Scientist: The target is acylphosphatase from Weissella: MTIQAIQVQVTGRVQGVGFRYFVKLEAKRLGLVGSATNQADGSVLALAQGEETVLADFIDFLTHRQPAPYGRVDAVQQKIVAVNPQLTRFETH

The starting minibinder is: SSSSSSRAALRRLRIELEEFKRDYREDGFDFEEFERDFEDMFAGYREHFGSDPEFQRIFRRFERFLRRVRRAQ

Folding the sequences together gives this model.
């Protein structure tokens, strides 16, 4: 089991539509810790940390499952970042 | 009254609110984050159904719940 951390930039109609909450709900179901944060440019920045194959499921969710019923994900851009062992929950900001 | 699509959407909202209410007492509860999540979730529904009387009733009932949670902090 390999713990990784990814940062995910999500663009589209993703603010003011419940996107951060629905992302948090799925992240918790998957056992991930991290955060989903609204950015000034209208995007959402997600930090997700957990088992490598579960992170792949999380990316599939963001890319294909349209987390918010009145939102729309246009693009998902990910990168590997440093693991933070202090993270214990998934938050919204 | 609303179309069948509108009724299904508001039924989905009721279900999501019941799940939301069950989750607020999880470990690491933060009322400010909870309130933000509520506003985020409702914003899309408000945009689409804000004038619908059923939506207004759902919203007001949930606001009463939020006030009870806030007082318990």
């Amino acid at each position: 089991m390999t713990i990784q951390a990814i940062q995910v930039q999500v663009t589209g109609r993703v603010q003011g539509v419940g996107f951060r909450y629905f992302v948090k709900l799925e992240a918790k179901r998957l056992g991930l810790v991290g955060s989903a944060t609204n950015q000034a440019d209208g995007s959402v920045l997600a930090l997700a940390q957990g088992e490598e194959t579960v992170l792949a499921d999380f990316i599939d969710f963001l890319t294909h499952r349209q987390p918010a019923p009145y939102g729309r994900v246009d693009a998902v851009q990910q990168k590997i970042v440093a693991v933070n062992p202090q993270l214990t929950r998934f938050e919204t900001h | 009254s609303s179309s069948s699509s509108s009724r299904a959407a508001l039924r989905r909202l009721r279900i999501e609110l019941e799940e939301f209410k069950r989750d607020y007492r999880e470990d690491g509860f933060d009322f400010e984050e909870f309130e933000r999540d509520f506003e985020d979730m409702f914003a899309g529904y408000r945009e689409h159904f804000g004038s619908d009387p059923e939506f207004q009733r759902i919203f007001r009932r949930f606001e009463r719940f939020l006030r009870r949670v806030r007082r318990a902090q």

Colleague: All the structures and binding effects we discuss are computed, and none is measured.

Scientist: What happens with Glu16→Pro and Phe20→Leu in the binder's first helix? The original residues rest against the target's Phe22 and Tyr21, respectively.

Colleague: The calculation has no real preference, so the parent, our best design so far, stays. Pro16 touches the target's Tyr21, Phe22 and Leu25, and Leu20 keeps the Tyr21 contact. Both make backbone hydrogen bonds to Tyr21, but proline's strain on a helix may offset any gain.

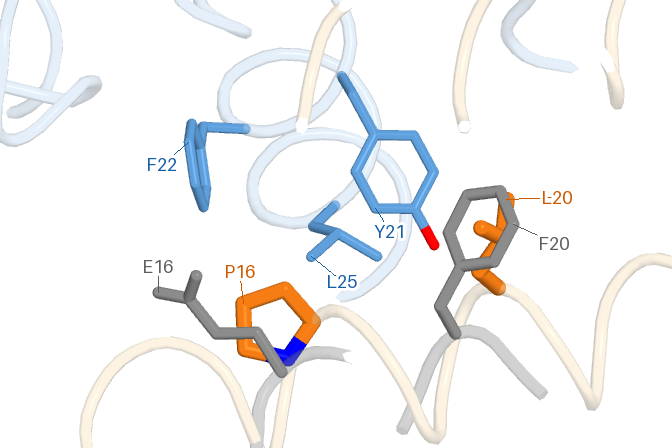
Glu16→Pro and Phe20→Leu by Tyr21, Phe22 and Leu25, with old side chains gray, new ones orange and target residues blue. In every panel, a dashed line is a polar contact in that particular model; the text follows the consensus of the predictions, so the two can differ.

Scientist: And Asp40→Gln with Tyr45→Trp, in the second helix? Asp40 hydrogen-bonds to the target's backbone at Gly16 and Gly18 and forms a salt bridge with its Arg20. Tyr45 lies against its Tyr70.

Colleague: This mutant is strongly disfavored by the calculation, with no reliable binding arrangement. A short, negative side chain probably suits that glycine-rich loop, though either mutation could be responsible.

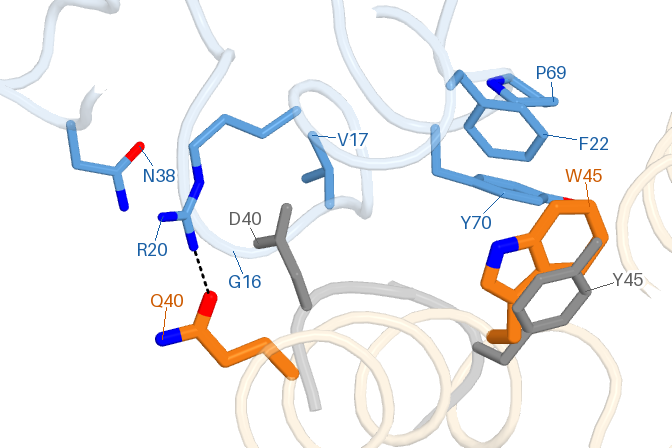
Asp40→Gln and Tyr45→Trp near the target's Gly16, Arg20 and Tyr70.

Scientist: Suppose Tyr45→Trp comes with Arg36→Tyr? Arg36 hydrogen-bonds to the backbone of the target's Thr92, touches His93 and sits near the like-charged Arg20.

Colleague: Again strongly disfavored, and the binder's placement is uncertain. Tryptophan may be too bulky beside the target's Tyr70, but losing the Thr92 bond could also matter.

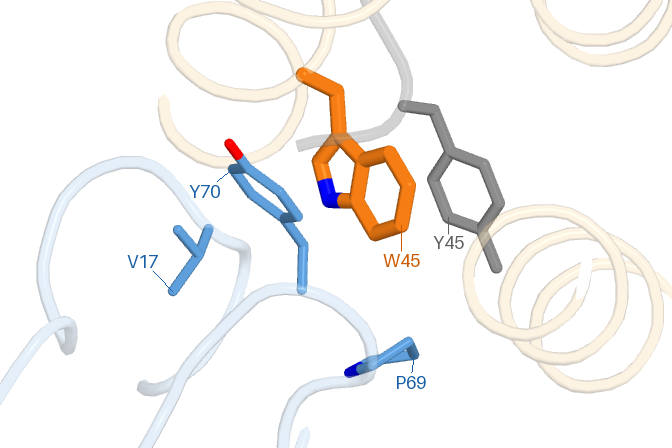
Tyr45→Trp by the target's Val17, Pro69 and Tyr70.

Scientist: How about Asp40→Trp and Met41→Ser? Next to Asp40's loop contacts, Met41 nestles against the target's Tyr21 and Phe22.

Colleague: The calculation heavily disfavors them and finds no convincing complex. Tryptophan likely crowds the loop, while serine offers the aromatic rings little nonpolar surface.

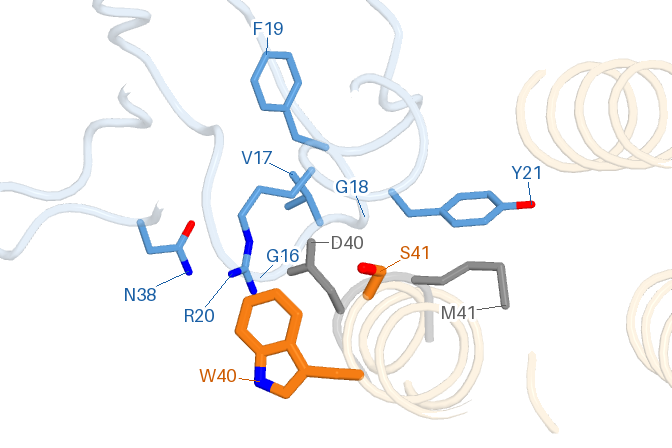
Asp40→Trp and Met41→Ser near the target's Gly18, Arg20 and Tyr21.

Scientist: What about Glu33→Tyr with Met41→Thr? Glu33, also in the second helix, forms salt bridges with the target's Lys24 and Arg89 and hydrogen-bonds to Thr92.

Colleague: Strongly disfavored, without a dependable fit. Tyrosine cannot replace those charge pairs, and threonine may be too short to reach the rings Met41 touches.

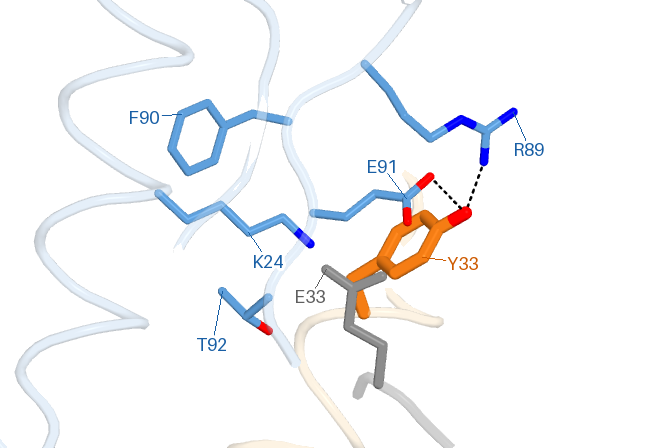
Glu33→Tyr among the target's Lys24, Arg89 and Thr92.

Scientist: Take Asp23→Val and Asp40→Leu. Asp23, in the first helix, only grazes the target's Tyr21 and Leu25, while Asp40 grips the loop.

Colleague: The pair is heavily disfavored, and no clear binding mode emerges. I suspect Leu40, whose side chain can neither accept hydrogen bonds nor balance the target's Arg20.

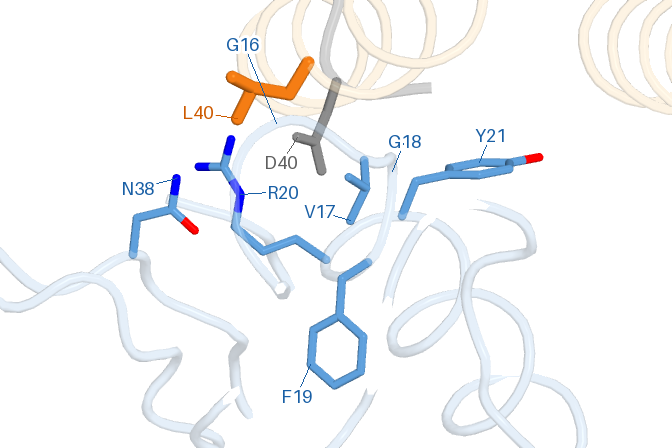
Asp40→Leu overlaid on the parent's pose, by the target's Gly16, Gly18 and Arg20.

Scientist: And Glu33→Leu with His48→Tyr? Glu33 has its polar network, and His48 leans on the target's Tyr70.

Colleague: The calculation strongly disfavors this mutant and cannot place it reliably. Leucine probably leaves the target's Lys24 and Arg89 without a partner, though Tyr48 may contribute too.

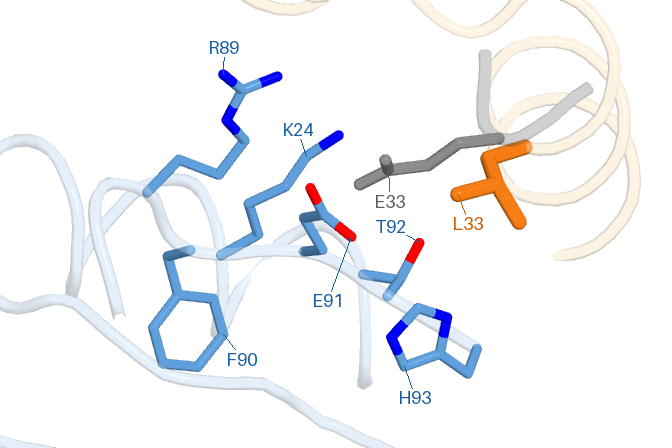
Glu33→Leu near the target's Lys24, Arg89 and Thr92.

Scientist: What of Arg12→Lys and Glu19→His in the first helix? The old residues just brush the target's Pro69 and Leu25, respectively.

Colleague: They are disfavored. Lys12 settles against Pro69, but His19 makes no lasting contact, and the binder's Phe20 loses its hold on the target's Tyr21. That loss may outweigh the gain.

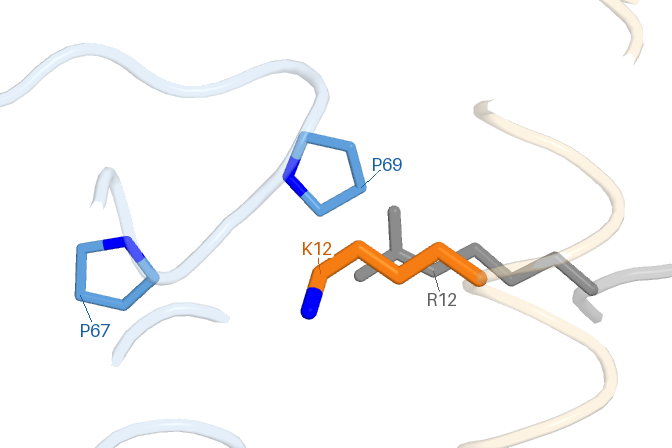
Arg12→Lys beside the target's Pro67 and Pro69.

Scientist: Then Arg12→Tyr with Asp37→Ile? Arg12 skims the target's Pro69. Asp37 touches its Tyr21, pairs with Lys24 and hydrogen-bonds to Thr92.

Colleague: These are strongly disfavored, leaving no trustworthy complex. Isoleucine removes a polar partner for Thr92, which may be costly, but Tyr12's share is unknown.

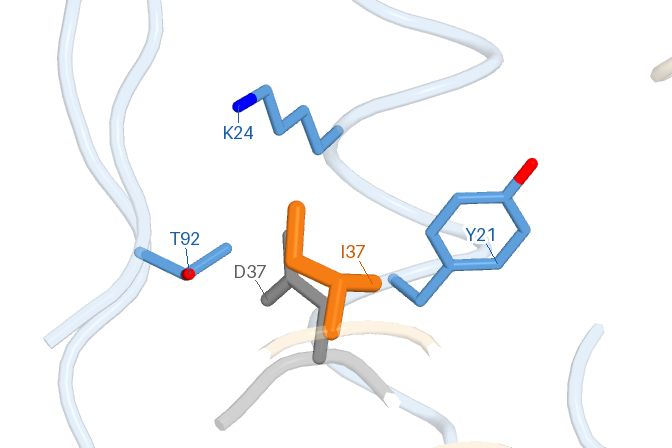
Asp37→Ile by the target's Tyr21, Lys24 and Thr92.

Scientist: How does Asp40→Trp fare alongside Glu47→Lys? Unlike the closely held Asp40, Glu47 hardly reaches the target, at Arg13.

Colleague: It is heavily disfavored again, with placement unresolved. Trp40 is the common factor and the likelier cause, although Lys47 could also repel Arg13.

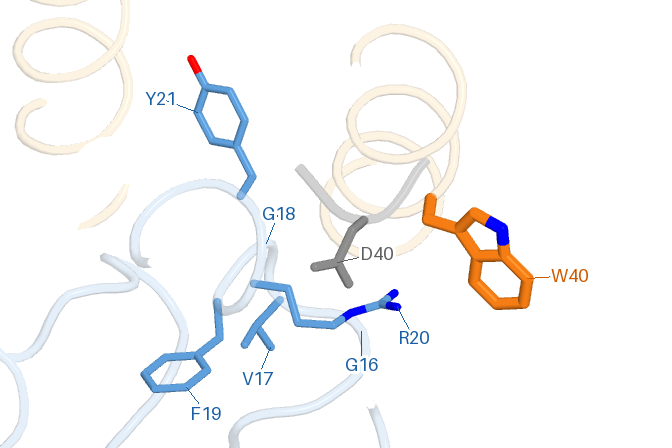
Asp40→Trp at the target's loop, with Gly16, Gly18 and Arg20.

Scientist: What about Gly44→Ala and His48→Arg? Gly44 makes glancing contact with the target's Gly16, Val17 and Tyr70, and His48 rests on Tyr70.

Colleague: The calculation favors this mutant, which becomes the parent. Both new residues lie against Tyr70, although Arg48 approaches the target's positive Arg13. Alanine's methyl group plausibly fills a gap and steadies the helix, but the two effects cannot be separated.

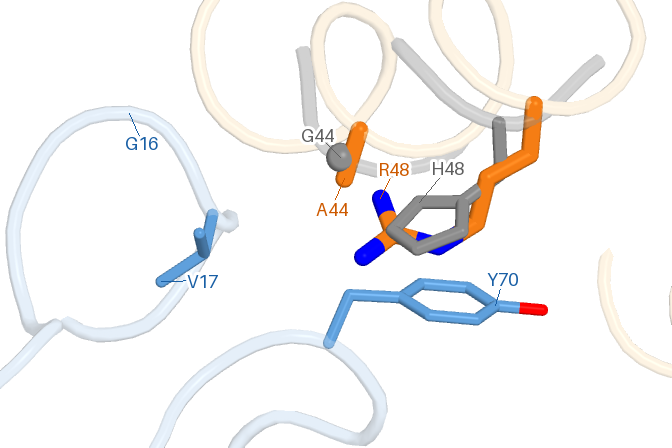
Gly44→Ala and His48→Arg by the target's Gly16, Val17 and Tyr70.

Scientist: On that parent, what do Glu16→Tyr and Asp40→Asn do? Glu16 touches the target's Phe22, and Asp40 still holds its loop and Arg20.

Colleague: They are strongly disfavored, with no credible docking. Asparagine is about aspartate's size, so charge may matter here as well as shape, unless Tyr16 is the cause.

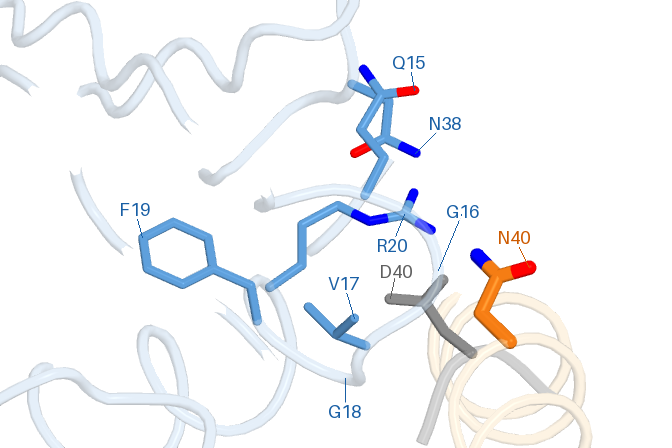
Asp40→Asn overlaid on the parent's pose, near the target's Gly16, Gly18 and Arg20.

Scientist: And Glu19→Leu with Phe42→Val? In this parent, Glu19 lies against the target's Leu25, while Phe42 has no consistent target contact.

Colleague: This pair is favored by the calculation and carried forward. Leu19 only grazes the target's Tyr21, and Val42 stays clear. The binder's Arg12 gains contact with Pro69, but its Phe20 loses a backbone bond to Tyr21, Met41 leaves Phe22, and Glu47 loses a salt bridge with Arg13. The contacts don't explain the improvement.

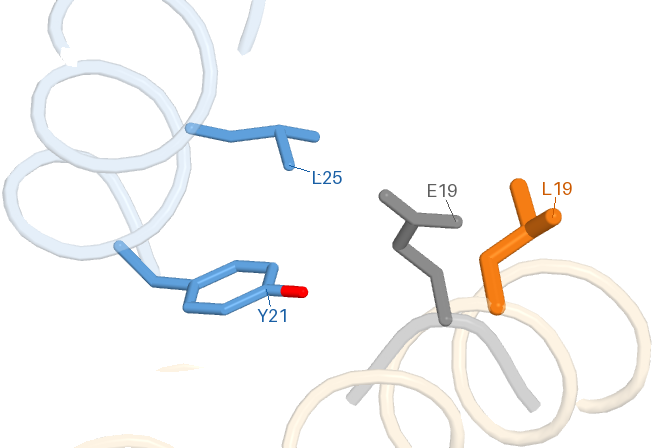
Glu19→Leu near the target's Tyr21 and Leu25.

Scientist: What if Phe20→Leu returns with Asp37→Asn? Both old residues touch the target's Tyr21, and Asp37 also engages its Lys24 and Thr92.

Colleague: The mutant is favored and becomes the parent. Both keep touching Tyr21, and Asn37 retains the Thr92 hydrogen bond. The Lys24 salt bridge passes to the binder's Asp23, while its Arg12 and Leu19 gain hydrogen bonds to the target's Tyr70 and Tyr21. Position 37 apparently can do without charge, though neither mutation alone can be credited.

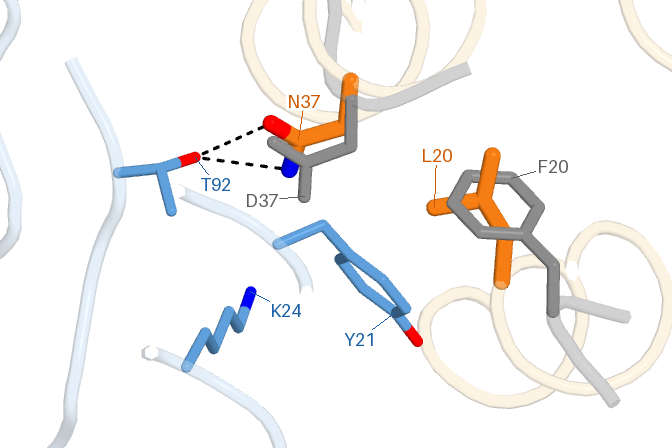
Asp37→Asn and Phe20→Leu by the target's Tyr21, Lys24 and Thr92.

Scientist: How about Arg12→Trp and Glu33→Ser? Arg12 now engages the target's Pro69 and Tyr70, and Glu33 its Lys24, Glu91 and Thr92.

Colleague: The calculation strongly disfavors them and yields no reliable pose. Serine lacks glutamate's reach and charge, and tryptophan may disrupt the Tyr70 bond.

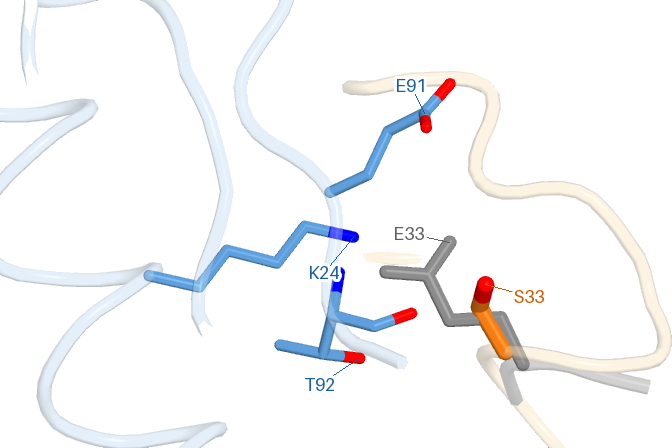
Glu33→Ser overlaid on the parent's pose, by the target's Lys24, Glu91 and Thr92.

Scientist: And Ala9→Gly with Asp40→His? Ala9, in the first helix, brushes the target's Tyr70, and Asp40 keeps its loop contacts.

Colleague: Heavily disfavored, with the binder's position in doubt. Like the other replacements at 40, histidine lacks the negative charge, a likely cause. Glycine could also loosen the helix.

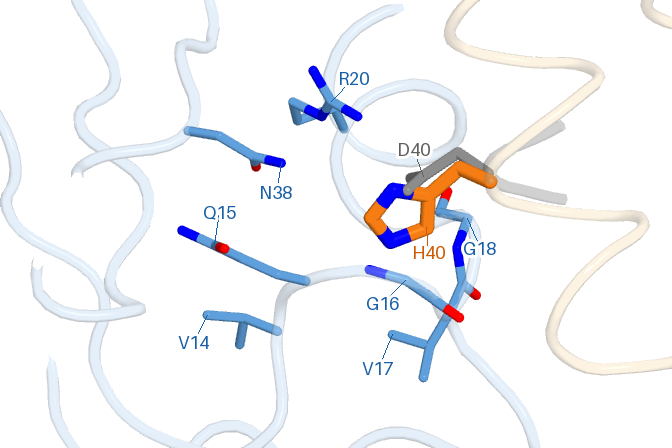
Asp40→His overlaid on the parent's pose, near the target's Gly16, Gly18 and Arg20.

Scientist: What about Glu16→Val and Ser51→Gly? Glu16 meets the target's Phe22, while Ser51, in a loop, makes no regular contact.

Colleague: This mutant is disfavored. Val16 touches the target's Tyr21 and Phe22, and Gly51 remains out of contact. However, the binder's Arg12 loses Pro69 and Tyr70, and its Asp23 switches from Lys24 to Lys28. A shifted first helix may be the cost.

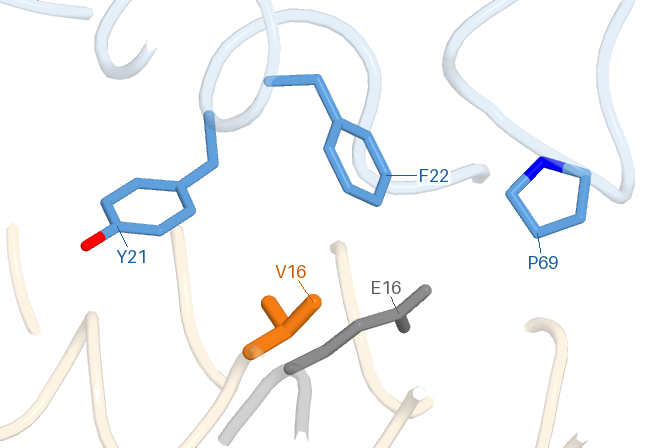
Glu16→Val by the target's Tyr21, Phe22 and Pro69.

Scientist: And Ile15→Asp in the first helix, with Phe29→Met in the following loop? Neither old residue consistently touches the target.

Colleague: The calculation disfavors them. Asp15 makes no lasting contact, and Met29 grazes the target's Tyr21, Lys24 and Arg89. The binder's Arg12 trades its Tyr70 bond for one to Pro67's backbone, and its Asp23 and Asp27 replace Glu26 at Lys28, with Asp23 leaving Lys24. Altered packing within the binder might explain this.

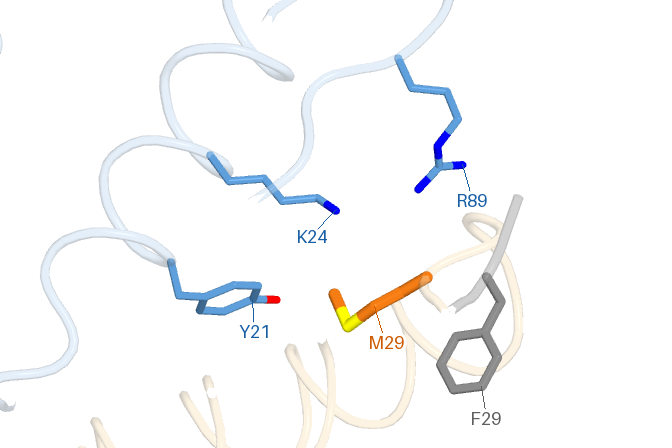
Phe29→Met near the target's Tyr21, Lys24 and Arg89.

Scientist: Which design comes out best overall?

Colleague: The one carrying Glu19→Leu, Phe20→Leu, Asp37→Asn, Phe42→Val, Gly44→Ala and His48→Arg. It is strongly favored over the start, with a confidently predicted interface: SSSSSSRAALRRLRIELELLKRDYREDGFDFEEFERNFEDMVAAYRERFGSDPEFQRIFRRFERFLRRVRRAQ

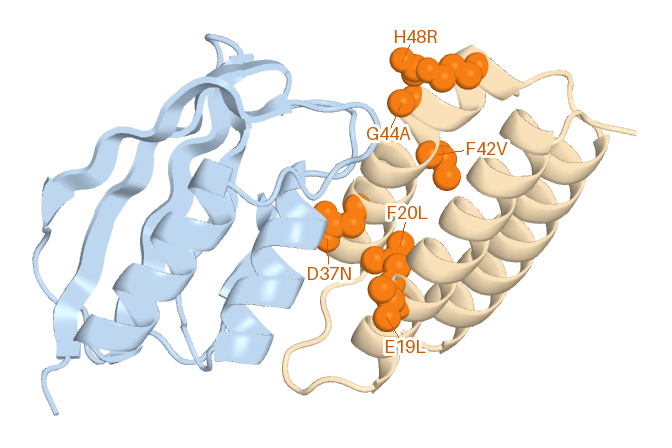
The final complex, with the target pale blue, the binder pale orange and changed side chains as orange spheres.

Scientist: So what does this target want from a binder?

Colleague: The predictions favor two acidic anchors: Asp40 at the target's Gly16, Gly18 and Arg20, and Glu33 at its Lys24 and Thr92. Beside them, position 37 suits a small hydrogen-bonding residue such as asparagine.

They also favor nonpolar cover for the target's Tyr21 and Phe22, from Leu20 and Met41. Its Tyr70 is met by Ala44, Tyr45 and Arg48, with a hydrogen bond from Arg12, while its Lys24 and Lys28 pair with the binder's Asp23 and Glu26.

Avoid replacing either anchor, putting tryptophan at 45, aromatics at 12 or isoleucine at 37, or shrinking Met41 to a polar residue. Every mutant doing so is strongly disfavored, though mutations always come in pairs, so each individual preference remains an inference.